On the ribonuclease E inhibitor RraB from a Chloroflexota bacterium, the binder covered a helix, the neighboring strands and their loops, a surface mixing hydrophobic and charged side chains. The binder was a nanobody, numbered here sequentially along its chain. All structures and effects on binding were a prediction model's presumably reasonable guesses, not measurements.

Target sequence: MGWLFRKKPAASGTAAMDSMVLGQLHKAGSDLAQPHEVDNFLYFPDETTARLAADRLRTSSNTVDVAPGAKGRDWCLKAVVVVIPTPQNIAEMRARMEAVAHALKGDYDGWGAPIVPKP

Starting nanobody: QVKLEESGGGLVQAGGSLRLSCAASERTSGIANMAWFRQAPGAEREFVAVINLRTGFTYYADSVKGRFTISRDNAKVTVYLQMNNLKREDTAVYFCAVSTRISLSPSDRFFDYWGQGTQVTVSS

The two are predicted to dock like this:
């Protein structure tokens, strides 16, 4: 059952899903003009591959952590990206995560963000 | 630490109904989403439904749409899963989970705290 949101592929499907999450953040009271610590999860078949992905994704503005997956069959990479969550910034972030996952035969499992309240 | 307690499971005949409850500890004010997952014997844990505690937004797995309803009582920090028209394939241990993130991913890795589970058994 992985993460599958194929209900409404308006433009590319993934843009529609990003828009839904951004809408829910806004409705929940998040100030989308502020930076958010956005969690991203990727999965890889082994530790070596996950750590290669982590090296490709690590920057001064994000953190990456590699751990065994909960089910023991794969390795999880958590990347926390600090970004102002405009539609363009989220799309660029997701495209980078998807590209790294594809290049290393992993899976990108999606993103989530905390509520950052307005002042 | 958030503690979660599920209740309301049991044995029910196919076509019947059950209502599950999940009560969270008083330290859940940072919670964005609460969800139900389930795990049948020999299967992977799968997403069932999620509700955003601030907005009331809900999302359901395709297999339960139209039959299950997730709802909330924010005064008690409690969520419910109303399960109608139950089928044998709904037999599973049902888990409550909470997250401090807003996400549409059905992945269990977005959820920080988990209950111990409550058994639902649907008989013929």
């Amino acid at each position: 059952m992985g993460w599958l949101f194929r209900k409404k592929p308006a433009a590319s499907g993934t843009a529609a899903m990003d828009s839904m999450v951004l809408g829910q953040l806004h409705k929940a009271g998040s100030d989308l003009a502020q930076p958010h610590e956005v969690d991203n999860f990727l999965y890889f078949p082994d530790e070596t591959t996950a750590r290669l992905a982590a090296d490709r994704l690590r920057t001064s503005s994000n953190t990456v952590d590699v751990a065994p997956g909960a089910k023991g069959r794969d390795w999880c990479l958590k990347a926390v990206v600090v970004v102002i969550p405009t539609p363009q910034n989220i799309a660029e972030m997701r495209a980078r995560m998807e590209a790294v996952a594809h290049a290393l035969k992993g899976d990108y499992d999606g993103w989530g963000a905390p509520i950052v309240p307005k002042p | 630490q958030v503690k979660l307690e599920e209740s309301g499971g049991g044995l029910v005949q196919a076509g019947g109904s059950l209502r599950l409850s999940c009560a969270a500890s008083e330290r859940t004010s940072g919670i964005a989403n609460m969800a139900w997952f389930r795990q049948a014997p020999g299967a992977e844990r799968e997403f069932v439904a999620v509700i955003n505690l601030r907005t009331g937004f809900t999302y359901y797995a395709d297999s339960v749409k139209g039959r299950f309803t997730i709802s909330r009582d924010n005064a008690k920090v409690t969520v419910y899963l109303q399960m109608n028209n139950l089928k044998r394939e709904d037999t599973a241990v049902y888990f409550c989970a909470v997250s401090t993130r807003i996400s549409l991913s059905p992945s269990d890795r977005f959820f920080d705290y988990w209950g111990q589970g409550t058994q639902v058994t649907v008989s013929s």

At the start, the binder's CDR2 lay against the target helix around Q24 and A28. In CDR3, R101 formed a salt bridge with target D39, I102 and L104 touched the helix, and R109 and F110 rested on target F41. Each design was compared with its parent, the best design up to that point.

The first design carried S107R in CDR3, and its predicted effect was neutral. Serine had hydrogen-bonded to target D109; arginine formed a salt bridge with it and lay against target Y43. Hydrogen bonds lost elsewhere may have offset that gain. The parent was kept.

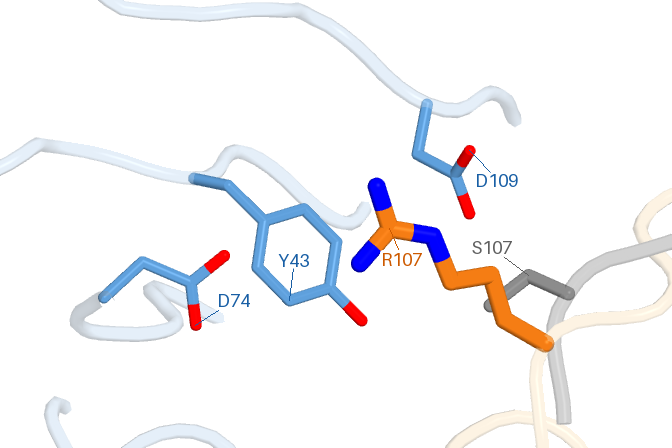
S107R near target Y43, D74 and D109, with the old side chain gray, the new one orange and target residues blue. Each close-up shows one of several predicted models, with close polar atoms joined by dashes; the text counts only contacts that most of the models share.

For R54V+F110H, the predicted effect was positive, and this design became the parent. In CDR2, valine kept arginine's contact with target A28 but lost I115. Histidine stayed on target F41 while giving up phenylalanine's contacts with G110, W111 and G112. These reduced contacts did not explain the gain, and neither substitution was tested alone.

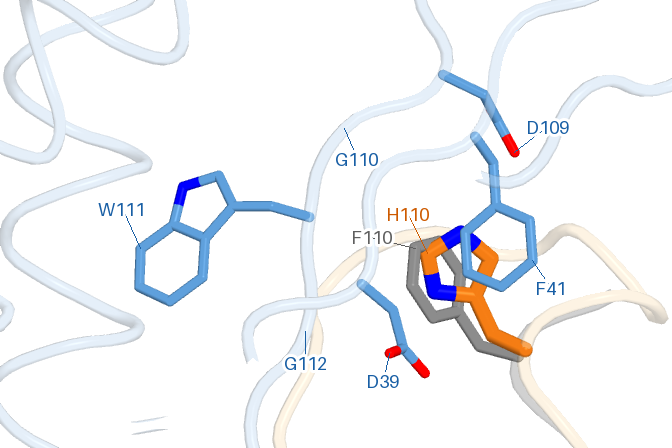
F110H beside target F41, D109 and W111.

F57D+S107R had a positive predicted effect and was carried forward. CDR2 position 57 lost its packing against target M20 and Q24, while R107 traded serine's hydrogen bonds for packing on target Y43 and D109 and a salt bridge to D74. Since S107R had been neutral earlier, the benefit may have come from F57D or from arginine's new setting.

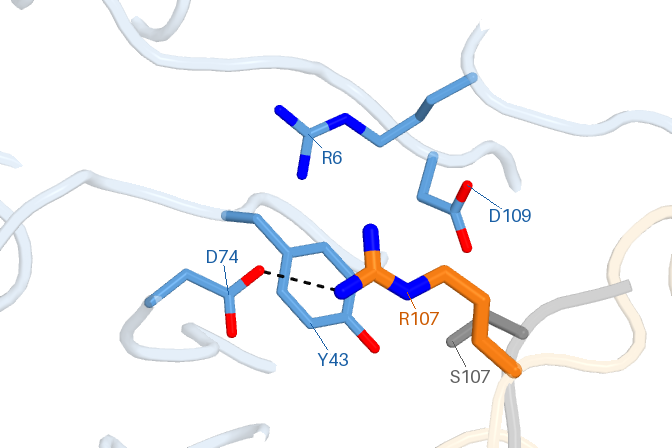
S107R among target Y43, D74 and D109.

With I102L+L104N, the predicted effect was negative, so the parent stayed. Leucine at 102 preserved the backbone hydrogen bond to target A113 but lost V21. Asparagine at 104 kept target V21 but lost M17 and a backbone bond to L4. A polar amide probably suited this hydrophobic patch poorly, although the altered branching at 102 could also have mattered.

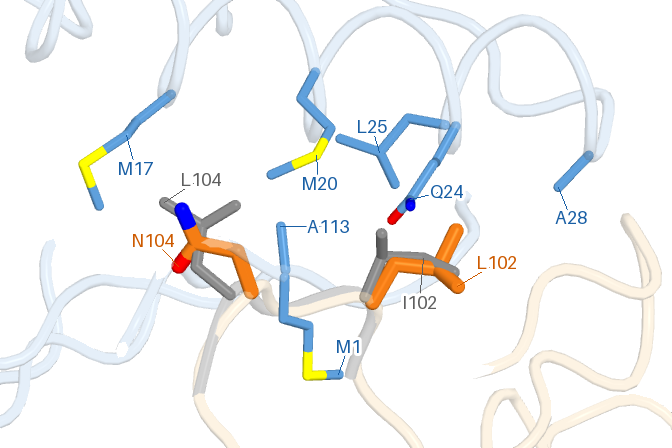
I102L+L104N near target M17, M20, Q24, L25 and A113.

V50I+Y59F+H110F gave a negative predicted effect and was dropped. Both CDR2 positions lost contact with target W3, and position 59 also left F5. Restoring phenylalanine at 110 added packing on target W111 but removed the hydrogen bond that histidine made to target D109 in this parent. Any of these losses could have contributed.

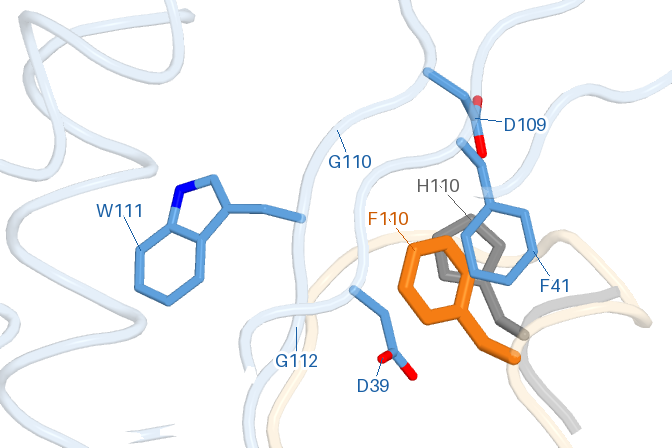
H110F next to target F41, D109 and W111.

The single substitution R109E had a large positive predicted effect and supplied the new parent. Arginine had touched target F41 and C76 and paired with D65. Glutamate retained F41 and C76, packed against Y43, and hydrogen-bonded to both Y43 and the backbone of A70. The pose shifted, and framework R45 gained a backbone hydrogen bond to target K71. The site apparently preferred a carboxylate, which can accept bonds from a tyrosine hydroxyl and a backbone amide.

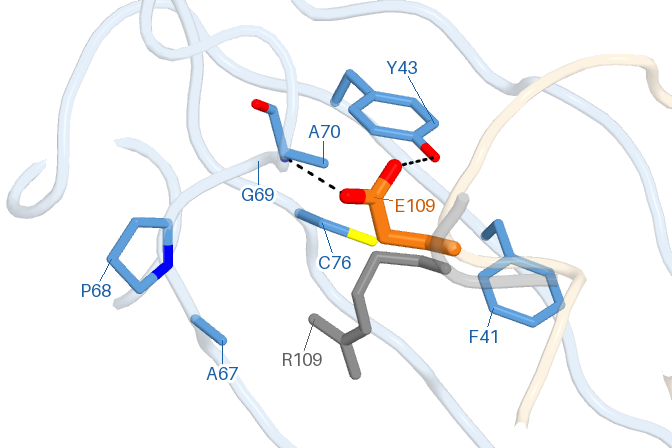
R109E with target F41, Y43, A70 and C76.

The predicted effect of A32L+N52L was neutral, leaving the parent in place. In CDR1, leucine reached target P114 and I115, where alanine had made no stable contact, and L52 packed on target Q24, which asparagine had only grazed. However, binder I102 lost target I115, so the new packing may partly have replaced the old.

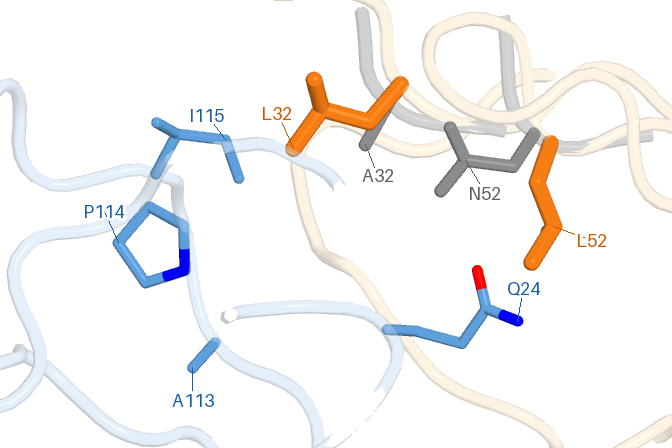
A32L+N52L alongside target Q24, P114 and I115.

A32L+T100L was also neutral in predicted effect and was not kept. Binder L32 again touched target I115 as I102 lost it. At CDR3 position 100, leucine merely brushed target P114, as threonine had, so its extra bulk found little to cover.

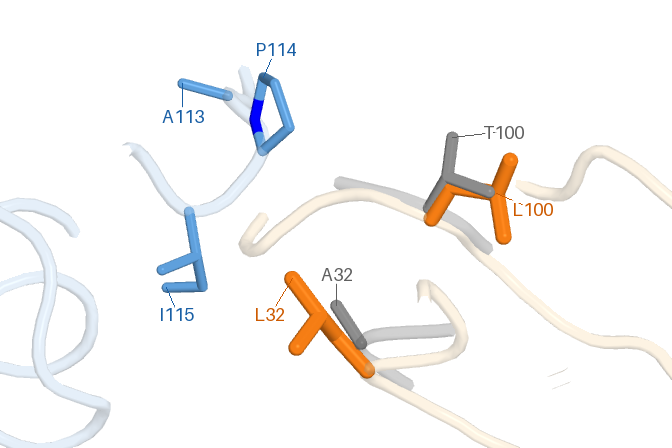
A32L+T100L near target A113, P114 and I115.

For V50I+R107A, the predicted effect was negative, and the parent remained. Neither side chain at 50 made a stable target contact. Alanine at 107 gave up the salt bridge to target D74 and nearly all packing on Y43, K71 and D109. Losing arginine's reach and charge was the likelier cause, though it was not isolated.

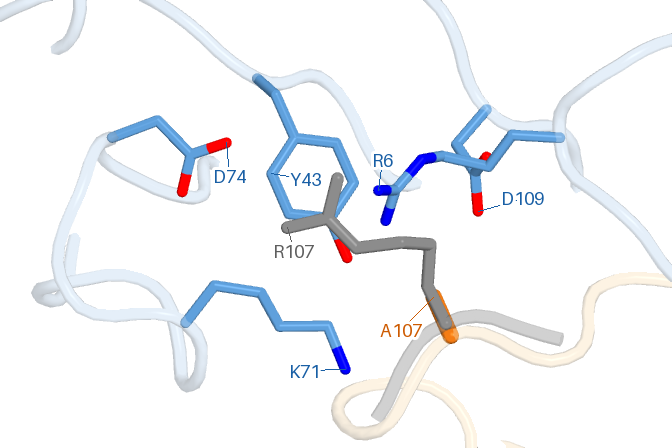
R107A facing target Y43, K71, D74 and D109.

E109D had a negative predicted effect and was set aside. Aspartate preserved the hydrogen bonds to target Y43 and A70, along with glutamate's packing, so local contacts did not explain the decline. Binder R107 lost contact with target K71, suggesting that the shorter acid may have required a less favorable loop position.

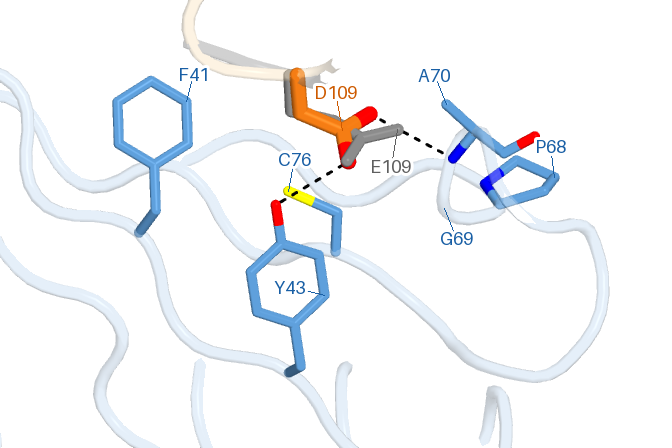
E109D beside target F41, Y43, A70 and C76.

Tested alone, A32L had a neutral predicted effect, and the parent was unchanged. Leucine gained target I115 while binder I102 lost it. This exchange occurred in every design containing A32L, as though the two side chains competed for one surface.

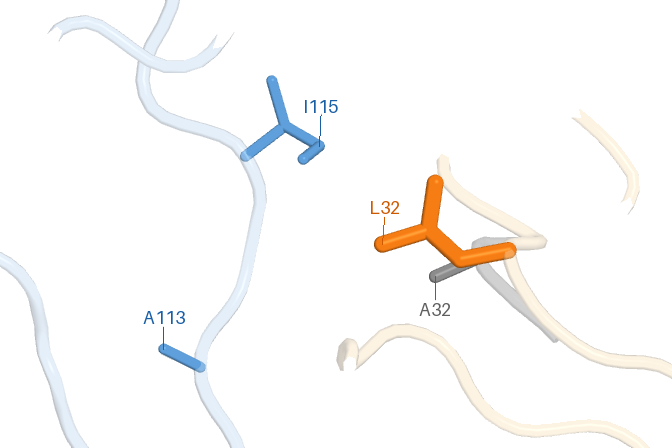
A32L next to target A113 and I115.

With S103A+H110N, the predicted effect was strongly negative, and both were discarded. Position 103 only skimmed the target before and after. Asparagine at 110 still touched target F41 but lost histidine's hydrogen bond to target D109. That loss may have mattered, as may a role for the serine hydroxyl in shaping CDR3; the pair could not be separated.

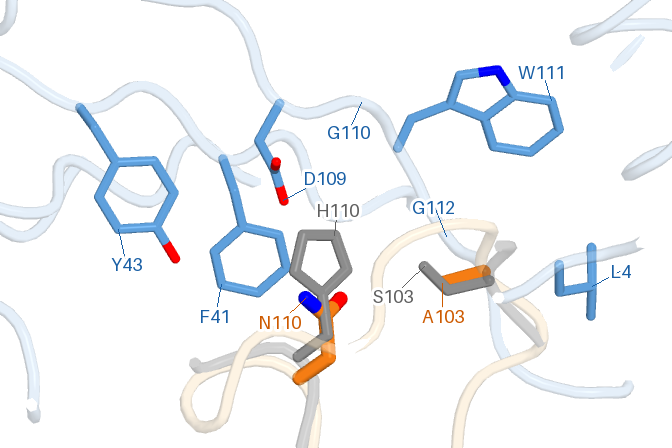
S103A+H110N among target F41, D109, W111 and G112.

S105G+E109D produced a large negative predicted effect and was not retained. Glycine removed serine's hydrogen bond to target D109, while the binder's new aspartate kept its hydrogen bonds but lost packing on target F41 and Y43. The decline exceeded that of E109D alone, suggesting an added cost from the missing hydroxyl or a more flexible loop.

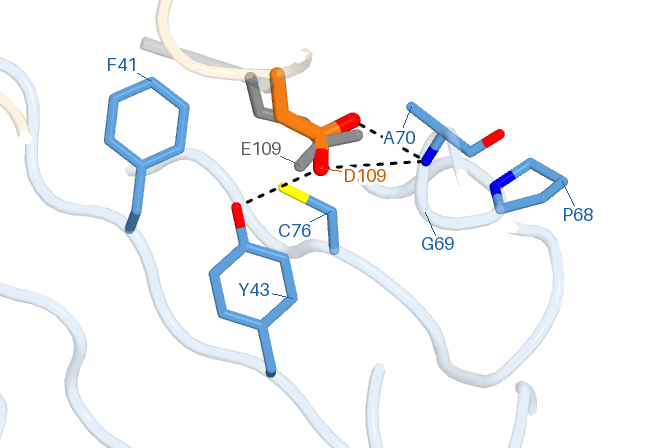
E109D near target F41, Y43, A70 and C76.

The predicted effect of N52L+S99A+T100L was positive, making it the parent. Leucine at 52 turned a glancing contact with target Q24 into packing. Nearby, binder T55 gained a hydrogen bond to Q24, D57 leaned on it, and V54 reached target I115. Position 99 still had no stable target contact, and 100 still grazed target P114. A better-seated CDR2 was plausible, but N52L and T100L had each been neutral alongside A32L, so S99A or the combination may have been needed.

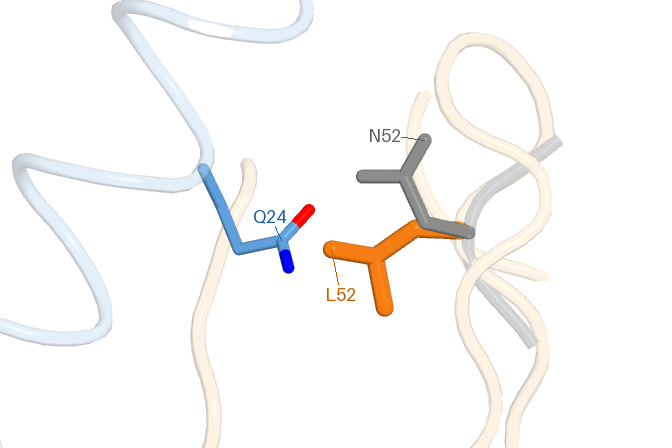
N52L beside target Q24.

I102V+R107G+H110W had a negative predicted effect and was dropped. Valine lost target I115, and glycine lost arginine's packing and its salt bridge to target D74. Tryptophan kept the hydrogen bond to target D109 and covered more of the strands than histidine, yet the design declined overall. Its own effect remained unknown.

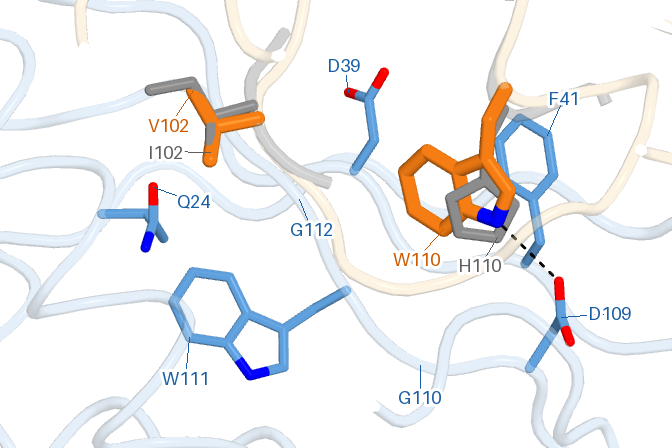
I102V+H110W with target Q24, D39, F41, D109 and W111.

The best design overall therefore carried N52L+R54V+F57D+S99A+T100L+S107R+R109E+F110H. Relative to the start, its predicted effect was strongly positive, and its interface was modelled with confidence.

Final nanobody: QVKLEESGGGLVQAGGSLRLSCAASERTSGIANMAWFRQAPGAEREFVAVILLVTGDTYYADSVKGRFTISRDNAKVTVYLQMNNLKREDTAVYFCAVALRISLSPRDEHFDYWGQGTQVTVSS

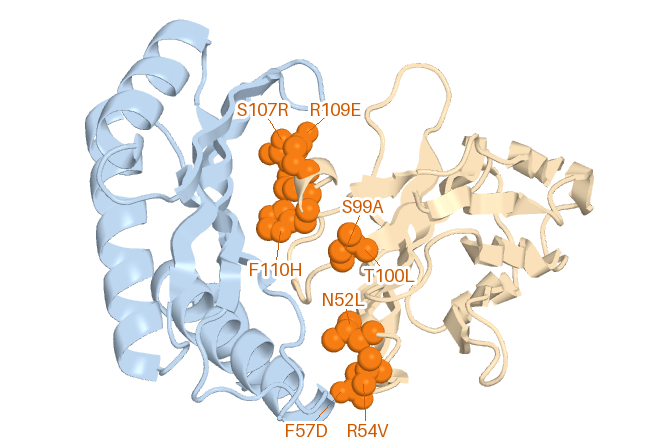
The final complex, with the target pale blue, the binder pale orange and side chains that differ from the start as orange spheres.

The predictions favored an interface carried by CDR3. The clearest preference was glutamate at binder position 109, reaching target Y43 and the A70 backbone, over either arginine or aspartate. Evidence from combined substitutions supported S105 and H110 as hydrogen-bond partners for target D109, R107 for target D74, and hydrophobic I102 and L104 against the helix. Binder R101 and E44 formed salt bridges with target D39 and R73, respectively, but were never varied. In CDR2, the favored design combined hydrophobic L52 and V54 with polar T55, D57 and Y59 around target Q24, with D57 also pairing with target K27.

The predictions argued against combinations that trimmed CDR3's polar side chains or put a polar residue at binder position 104. Extra bulk at binder position 32, which took over an existing contact, brought no predicted benefit.